Student: Which surface of the target does this antibody Fv cover?

The target is a bacterial quercetin dioxygenase-like cupin family protein: MDIRKIDWNSIPWTPVRDGVERKAFSGDGATLALHRLKPGHEPKPHAHENEQIAYILAGTIRFVVGEEEHIIGPGGLLVIPPNIVHWGEVVGDEDVLNLDVFTPRRPEYA

The starting design is: VH: QVQLVQSGAEVKKPGASVKVSCKASGYTSTIYYINWVRQAPGQGLEWMGEIDFNDGNTYYDEKFQGRVTMTRDTSISTAYMELSRLRSDDTAVYYCAREAYKLGKSEAYWGQGTTVTVSS VL: DIQMTQSPSFLSASVGDRVTITCRASQSVSPFLAWYQQKPEKAPKRLIYKASKLASGVPSRFSGSGSGTEFTLTISSLQPEDFATYYCQQYYSYPYTFGQGTKLEIK

A model of the two together, with the target as the first chain:
């Protein structure tokens, strides 16, 4: 078991698609990913085996999970089950900062 | 003016492999995803898979799993699709396609197509 | 896999006609539905994305509508250059899938 101190500010942003950036790190059992989304980005729907817990730190996002729509602002939390299609759009003019927790870990992120 | 330029036509025997290239040229936004689609003579469009150009992650249609490999070389803005253990029913035109954002608009670009003929 | 079924498979029409092509998905794909036009020996060209958004450079006589499992491409006044094969495609979930195509011919 390794104790590791992580500094988000030392991890660089990686482009994901136009208007979307990510930075991430993994422990043994989970991945944390911080996403920054600009207003007007085109959503890309996706699904993955990981359970995802989305935590909105800034801005407002419209998450669509399966057929359910959820408008989530700062402090809001959403659990996205494994293997369900989901996507999000920025609401308003503020960038969204979204912290995602994935379990099990996503090695393709970090 | 964004173009996707694919490698030239190929004639192959059954059991061989083919590797098709797809190079992005011109002034362009960042490449994020490349899709591969094929079309057999007289048939409709068939999606084969997608590669994320940034991290190289791929998703393949189950029909091609185990026979297809999609890769990319970011230094020359080029994607590749390799199909192995070719059969006569792999005879088709193979296309690459991408989305791009230009002046805040979403656009799709397609390569010119690469004809692959598999014959004994 | 999401099956995409177009109707009709073949359509004969005259210049100036209003033409409607439908696409049915085996499950909801809304709004991630695109329409493509393909002429012989040419790559497909995207006409509509996100069910109803007109792609850059596409004439306004083309429009898309629909949601859930049922989608429609409409050409309001058919022009000579519109005789082609049309495909719908869902890009809601992997694997992405195309309809079987609708060939639009001159009457």
């Amino acid at each position: 078991m390794d104790i590791r101190k992580i500094d988000w500010n030392s991890i660089p942003w990686t482009p994901v698609r136009d208007g979307v950036e990510r930075k991430a790190f993994s422990g043994d059992g989970a991945t944390l990913a911080l996403h920054r989304l600009k207003p007007g980005h085109e959503p890309k729907p996706h699904a993955h085996e990981n359970e995802q817990i989305a935590y909105i730190l800034a801005g407002t996002i419209r998450f669509v999970v399966g057929e359910e729509e959820h408008i989530i602002g700062p402090g809001g939390l959403l659990v996205i089950p494994p293997n369900i299609v989901h996507w999000g759009e920025v609401v308003g003019d503020e960038d969204v900062l979204n912290l995602d927790v994935f379990t099990p870990r996503r090695p393709e992120y970090a | 003016q964004v173009q996707l330029v694919q490698s030239g036509a190929e004639v192959k025997k059954p059991g061989a492999s083919v590797k098709v290239s797809c190079k992005a040229s011109g002034y362009t936004s960042t490449i994020y995803y490349i899709n591969w689609v094929r079309q057999a003579p007289g048939q409709g469009l068939e999606w084969m898979g997608e590669i994320d150009f940034n991290d190289g992650n791929t998703y393949y249609d189950e029909k091609f799993q185990g026979r297809v490999t999609m890769t990319r070389d970011t230094s020359i803005s080029t994607a590749y699709m390799e199909l192995s253990r070719l059969r006569s029913d792999d005879t088709a035109v193979y296309y690459c396609a991408r989305e791009a954002y230009k002046l805040g608009k979403s656009e799709a670009y397609w390569g010119q197509g690469t004809t692959v003929t598999v014959s004994s | 896999d999401i099956q995409m079924t177009q109707s009709p498979s073949f359509l004969s029409a005259s210049v100036g006609d209003r033409v409607t092509i439908t696409c049915r998905a085996s499950q909801s794909v809304s709004p991630f539905l695109a329409w493509y036009q393909q002429k012989p020996e040419k790559a497909p060209k995207r006409l509509i994305y996100k069910a109803s958004k007109l792609a850059s450079g596409v004439p306004s006589r083309f429009s898309g509508s629909g949601s859930g499992t049922e989608f429609t491409l409409t050409i309001s006044s058919l022009q000579p250059e519109d005789f082609a094969t049309y495909y719908c495609q869902q890009y809601y979930s992997y694997p992405y899938t195309f309809g079987q195509g609708t060939k639009l011919e001159i009457k």

Tutor: Numbering each chain sequentially, without an antibody scheme, it covers strands and loops around target P15 to D18, E42 to P45, and V85, W87 and E89. That surface mixes charges with proline and tryptophan rings. Target K44 meets both chains, lying against heavy-chain Y33, forming a salt bridge with heavy-chain E50 and hydrogen bonding to light-chain Y96. Every structure and effect here comes from computational prediction, with nothing measured.

Student: Is the interaction likely to be reinforced by light-chain K50N?

Tutor: No, it is predicted to be undermined. The lysine rests on target P43 and forms a salt bridge with E89. Asparagine instead hydrogen bonds to target E42, apparently a poor trade for lysine's reach and charge.

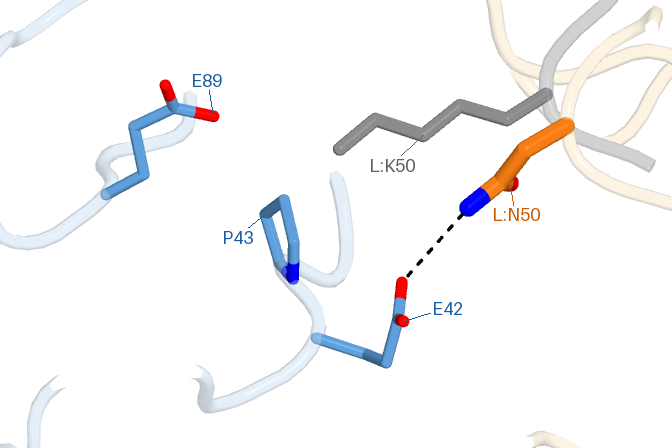
Light-chain K50N, with the old side chain gray, the new one orange, and target E42, P43 and E89 blue. In every panel, a dashed line is a polar contact in that particular model; only those that persist from model to model count as bonds in the text.

Student: Describe the predicted binding consequence of light-chain F32I.

Tutor: Decline, and a large one. Phenylalanine nestles against target P43, P45 and W87, while the isoleucine candidate cannot be placed reliably. Proline and tryptophan both stack well with aromatic faces, which isoleucine probably cannot imitate.

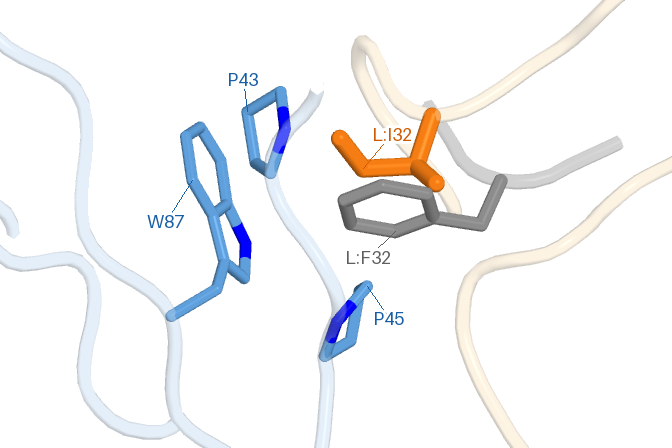
Light-chain F32I with target P43, P45 and W87.

Student: How would you describe the impact of heavy-chain Y101F on binding?

Tutor: Negligible, the prediction says. Tyrosine contacts target D18 and E42, and phenylalanine keeps only E42. The hydroxyl and the packing against D18 both seem dispensable.

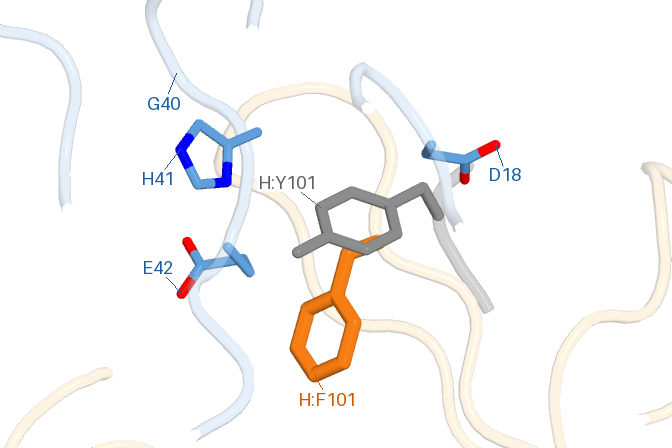
Heavy-chain Y101F with target D18, G40, H41 and E42.

Student: Suppose someone swaps in light-chain Y94N. Is that an upgrade?

Tutor: No, a steep predicted downgrade. Tyrosine only grazes target K44, and asparagine makes no lasting contact. So small a contact does not explain so large a loss.

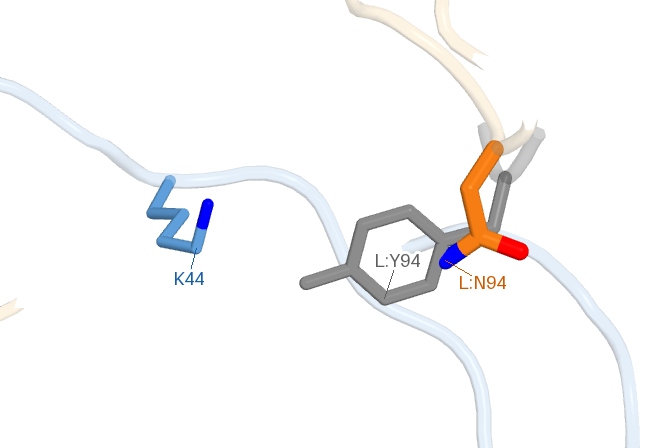
Light-chain Y94N beside target K44.

Student: Should I expect heavy-chain D55T to leave binding intact, or change it?

Tutor: Expect it to stay intact. Aspartate just brushes target E108, and threonine has no regular partner, which suggests a position at the margin of the interface.

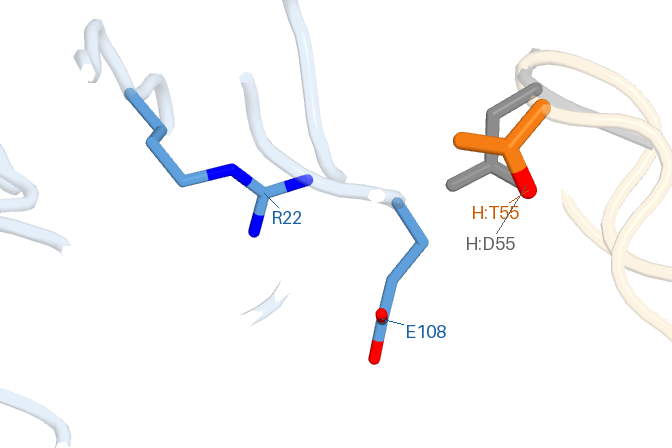
Heavy-chain D55T with target R22 and E108.

Student: Does heavy-chain Y32L cost us anything in binding?

Tutor: Yes, predicted binding drops. Tyrosine lies along target P15, V16, R17 and D18, whereas leucine reaches only V16 and R17. Heavy-chain Y101 also stops packing against target D18. Heavy-chain D55 gains a salt bridge to target R22, and heavy-chain N57 meets target E108, but these apparently cannot make up for the ring's broad coverage.

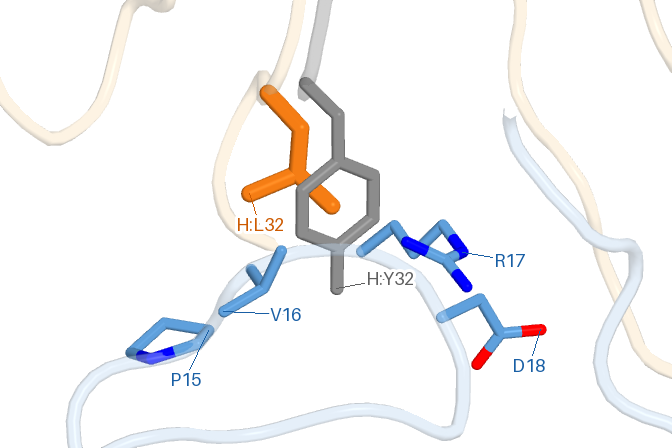
Heavy-chain Y32L with target P15 through D18.

Student: Is light-chain Y94F likely to reinforce the interaction?

Tutor: No, the prediction leaves it as is. Phenylalanine gives up the faint touch on target K44, just as asparagine does, yet without the penalty. I infer that the ring matters, perhaps by supporting the antibody's own loop, and that the hydroxyl does not.

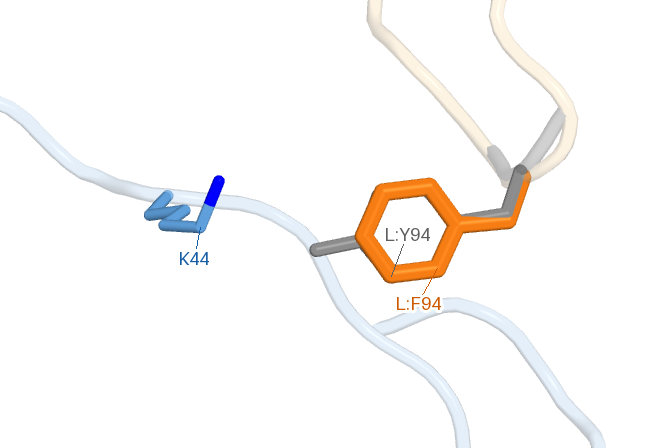
Light-chain Y94F beside target K44.

Student: What is the predicted consequence of light-chain P31L?

Tutor: None. Proline sits against target W87, and leucine keeps no stable contact, so that bit of packing appears to contribute little.

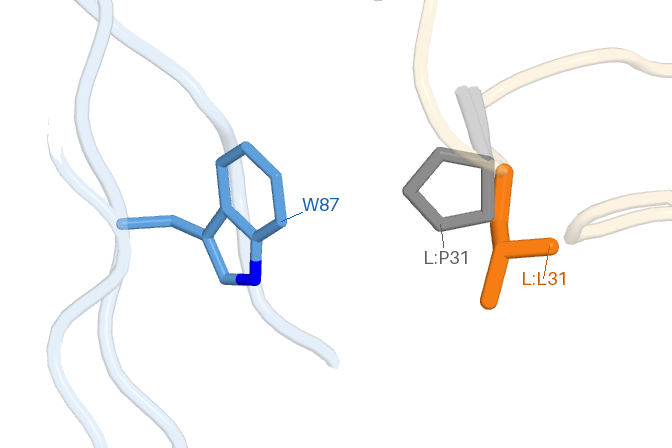
Light-chain P31L beside target W87.

Student: What impact does light-chain Y96R have on predicted binding?

Tutor: Negligible, most likely. That is surprising, because a hydrogen bond to target K44 gives way to a positive charge near that lysine. Contacts also shift elsewhere: heavy-chain I31 gains target P15 and R17, heavy-chain Y32 loses target V16 and R17, and heavy-chain Y101 trades packing against target D18 for R17. This rearrangement may offset the repulsion.

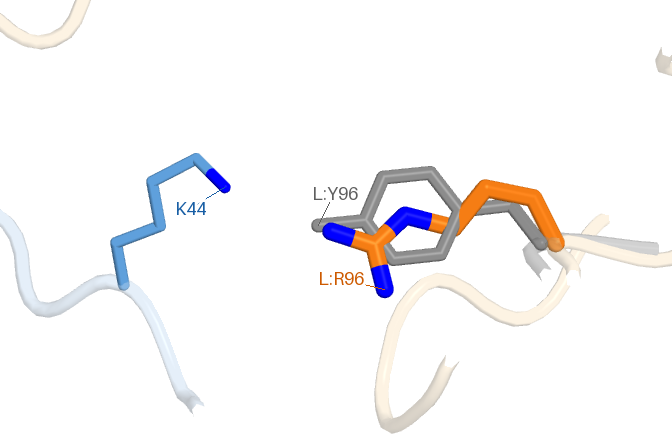
Light-chain Y96R beside target K44.

Student: Would swapping in light-chain Y96F be an upgrade?

Tutor: No, it is modelled as a major downgrade. Without the hydroxyl, the hydrogen bond to target K44 becomes a glancing contact. Since arginine is tolerated, that particular bond cannot be essential in every candidate. The position may need a polar tip, which tyrosine and arginine both have.

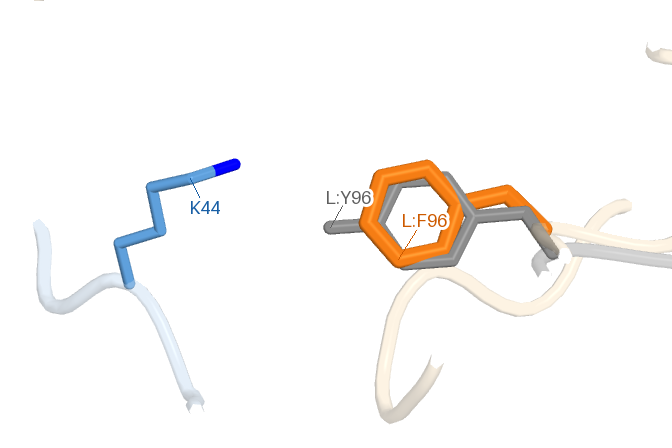
Light-chain Y96F beside target K44.

Student: Should light-chain F32G leave binding intact, or change it?

Tutor: Expect a change, much for the worse. Glycine removes the whole side chain that meets target P43, P45 and W87, and no dependable bound arrangement emerges. It may also loosen the loop.

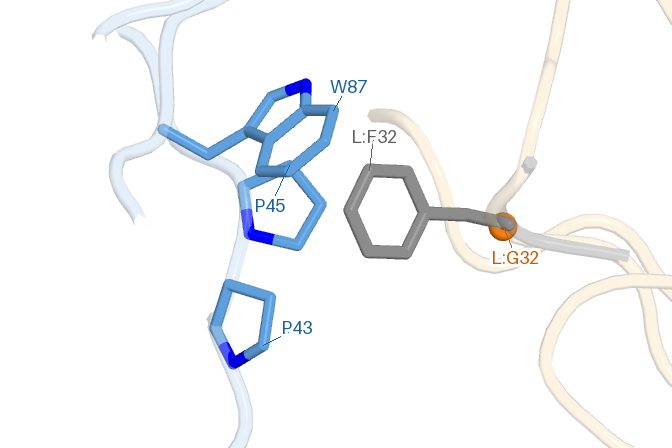
Light-chain F32G laid onto the baseline's pose, with target P43, P45 and W87.

Student: Is there any binding cost to light-chain F32M?

Tutor: Yes, a large predicted loss. With the ring against target P43, P45 and W87 gone, the antibody's placement is again uncertain. Methionine is sizeable, flexible and hydrophobic, so those properties alone seem insufficient here.

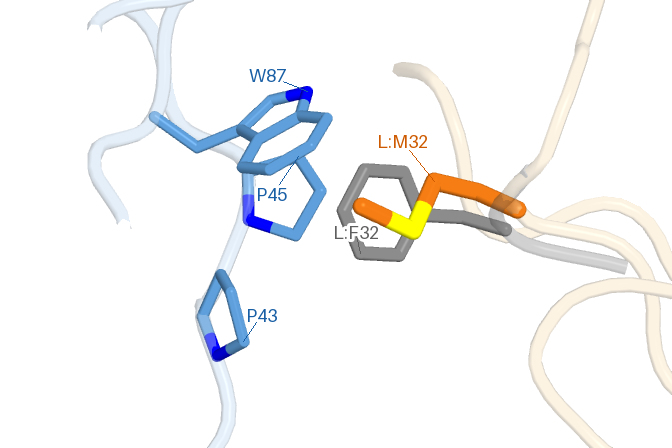
Light-chain F32M with target P43, P45 and W87.

Student: Is the interaction likely to be reinforced by light-chain P31I?

Tutor: No, it is computed to stay about the same. Isoleucine, like leucine, gives up proline's contact with target W87, while light-chain Y92 picks up target P45. The baseline is still the starting design.

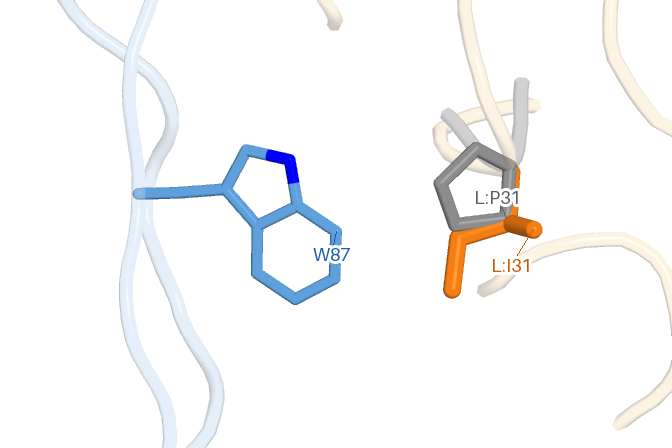
Light-chain P31I beside target W87.

Student: Give me a verdict on the predicted consequence of light-chain S30H.

Tutor: Improvement. Neither serine nor histidine holds a consistent contact with the target, and heavy-chain Y101 loses its packing against target D18, so the contacts leave the gain unexplained. This candidate becomes the baseline.

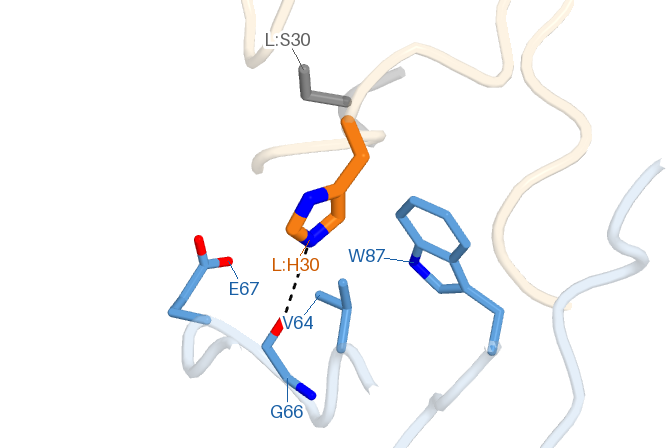
Light-chain S30H with target V64, G66, E67 and W87.

Student: On that baseline, how would you describe the impact of heavy-chain Y101L?

Tutor: Positive, according to the prediction. In this baseline, tyrosine contacts target R17, E42, P43 and K44, and its backbone hydrogen bonds to that of D18. Leucine keeps R17, E42 and K44, while the backbone of heavy-chain L103 gains a hydrogen bond to target D18. Since phenylalanine makes little difference in the starting design, replacing the ring with something smaller may be what lets the loop settle better. The baseline now carries light-chain S30H + heavy-chain Y101L.

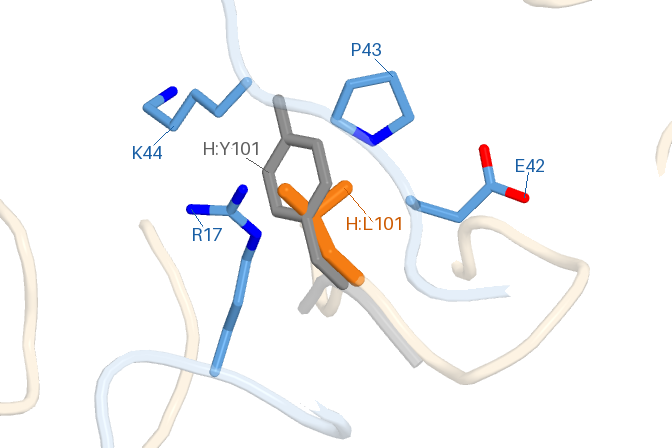
Heavy-chain Y101L with target R17, E42, P43 and K44.

Student: Suppose someone adds heavy-chain N57I. Is that an upgrade?

Tutor: No, more of a wash in predicted binding. Asparagine has no settled partner, while isoleucine leans on target E108. Light-chain H30 also gains a hydrogen bond to the target G66 backbone and a contact with E67, and light-chain K50 meets target P43. Extra contacts need not add strength, and this mutation is not carried forward.

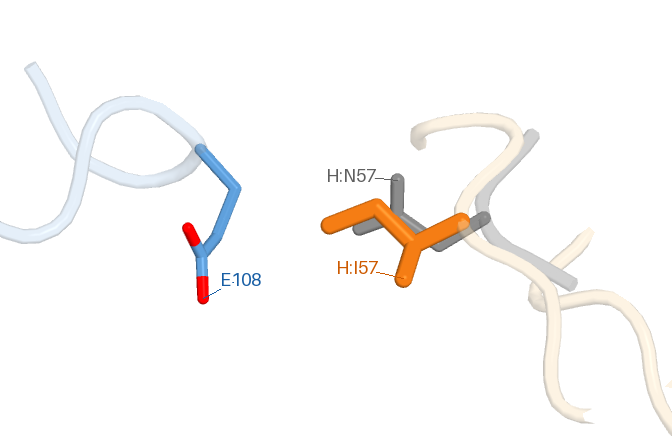
Heavy-chain N57I beside target E108.

Student: Should I expect heavy-chain L103N to preserve binding, or change it?

Tutor: Expect it to change sharply for the worse. Leucine lies against target D18 and H41, with its backbone hydrogen bonded to D18, and asparagine sustains none of this. Heavy-chain Y32 gains target P15, V16 and R17, but heavy-chain I31 loses P15 and R17, and heavy-chain L101 loses R17. Leucine's packing plausibly holds the loop where its backbone can make that bond.

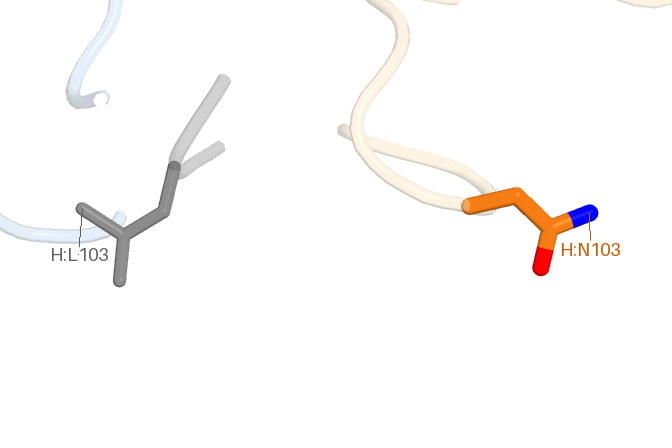
Heavy-chain L103N, with the old binder laid onto the new pose and no target residue near enough to draw.

Student: Which design comes out best overall?

Tutor: The one with light-chain S30H + heavy-chain Y101L. It is predicted to bind far better than the start, and its interface is modelled with confidence.

Its sequence is: VH: QVQLVQSGAEVKKPGASVKVSCKASGYTSTIYYINWVRQAPGQGLEWMGEIDFNDGNTYYDEKFQGRVTMTRDTSISTAYMELSRLRSDDTAVYYCAREALKLGKSEAYWGQGTTVTVSS VL: DIQMTQSPSFLSASVGDRVTITCRASQSVHPFLAWYQQKPEKAPKRLIYKASKLASGVPSRFSGSGSGTEFTLTISSLQPEDFATYYCQQYYSYPYTFGQGTKLEIK

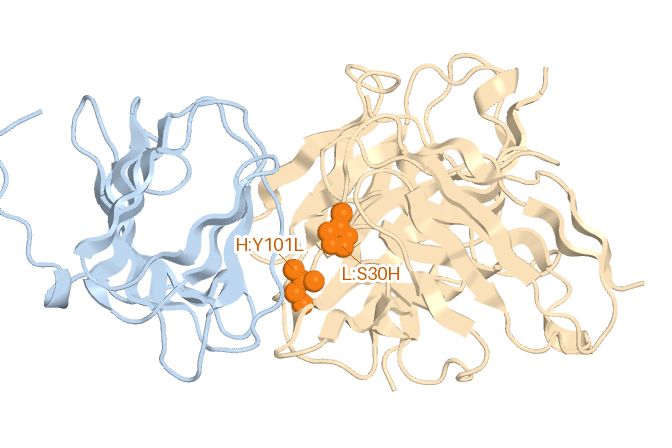
The final complex, with the target pale blue, the binder pale orange, and light-chain S30H + heavy-chain Y101L as orange spheres.

Student: So what does this target want from a binder?

Tutor: In the light chain, the predictions favor an aromatic ring at position 32 against target P43, P45 and W87, and lysine at 50 within reach of target E42 and E89. They also favor a ring at light-chain 94 and histidine at light-chain 30, though direct contacts explain neither. Target K44 is held by heavy-chain Y33 and E50, both untested, and by light-chain 96, which seems to need a polar tip.

In the heavy chain, they favor leucines at 101 and 103, which together meet target R17, D18, H41, E42 and K44. Tyrosine beats leucine at heavy-chain 32 in the starting design, although heavy-chain I31 covers target P15 and R17 in the final one.

Light-chain 31 and heavy-chain 55 and 57 accept the mutations tried without benefit. The predictions argue most strongly against removing the rings at light-chain 32 or 94, putting phenylalanine at light-chain 96, or replacing heavy-chain L103 with polar asparagine.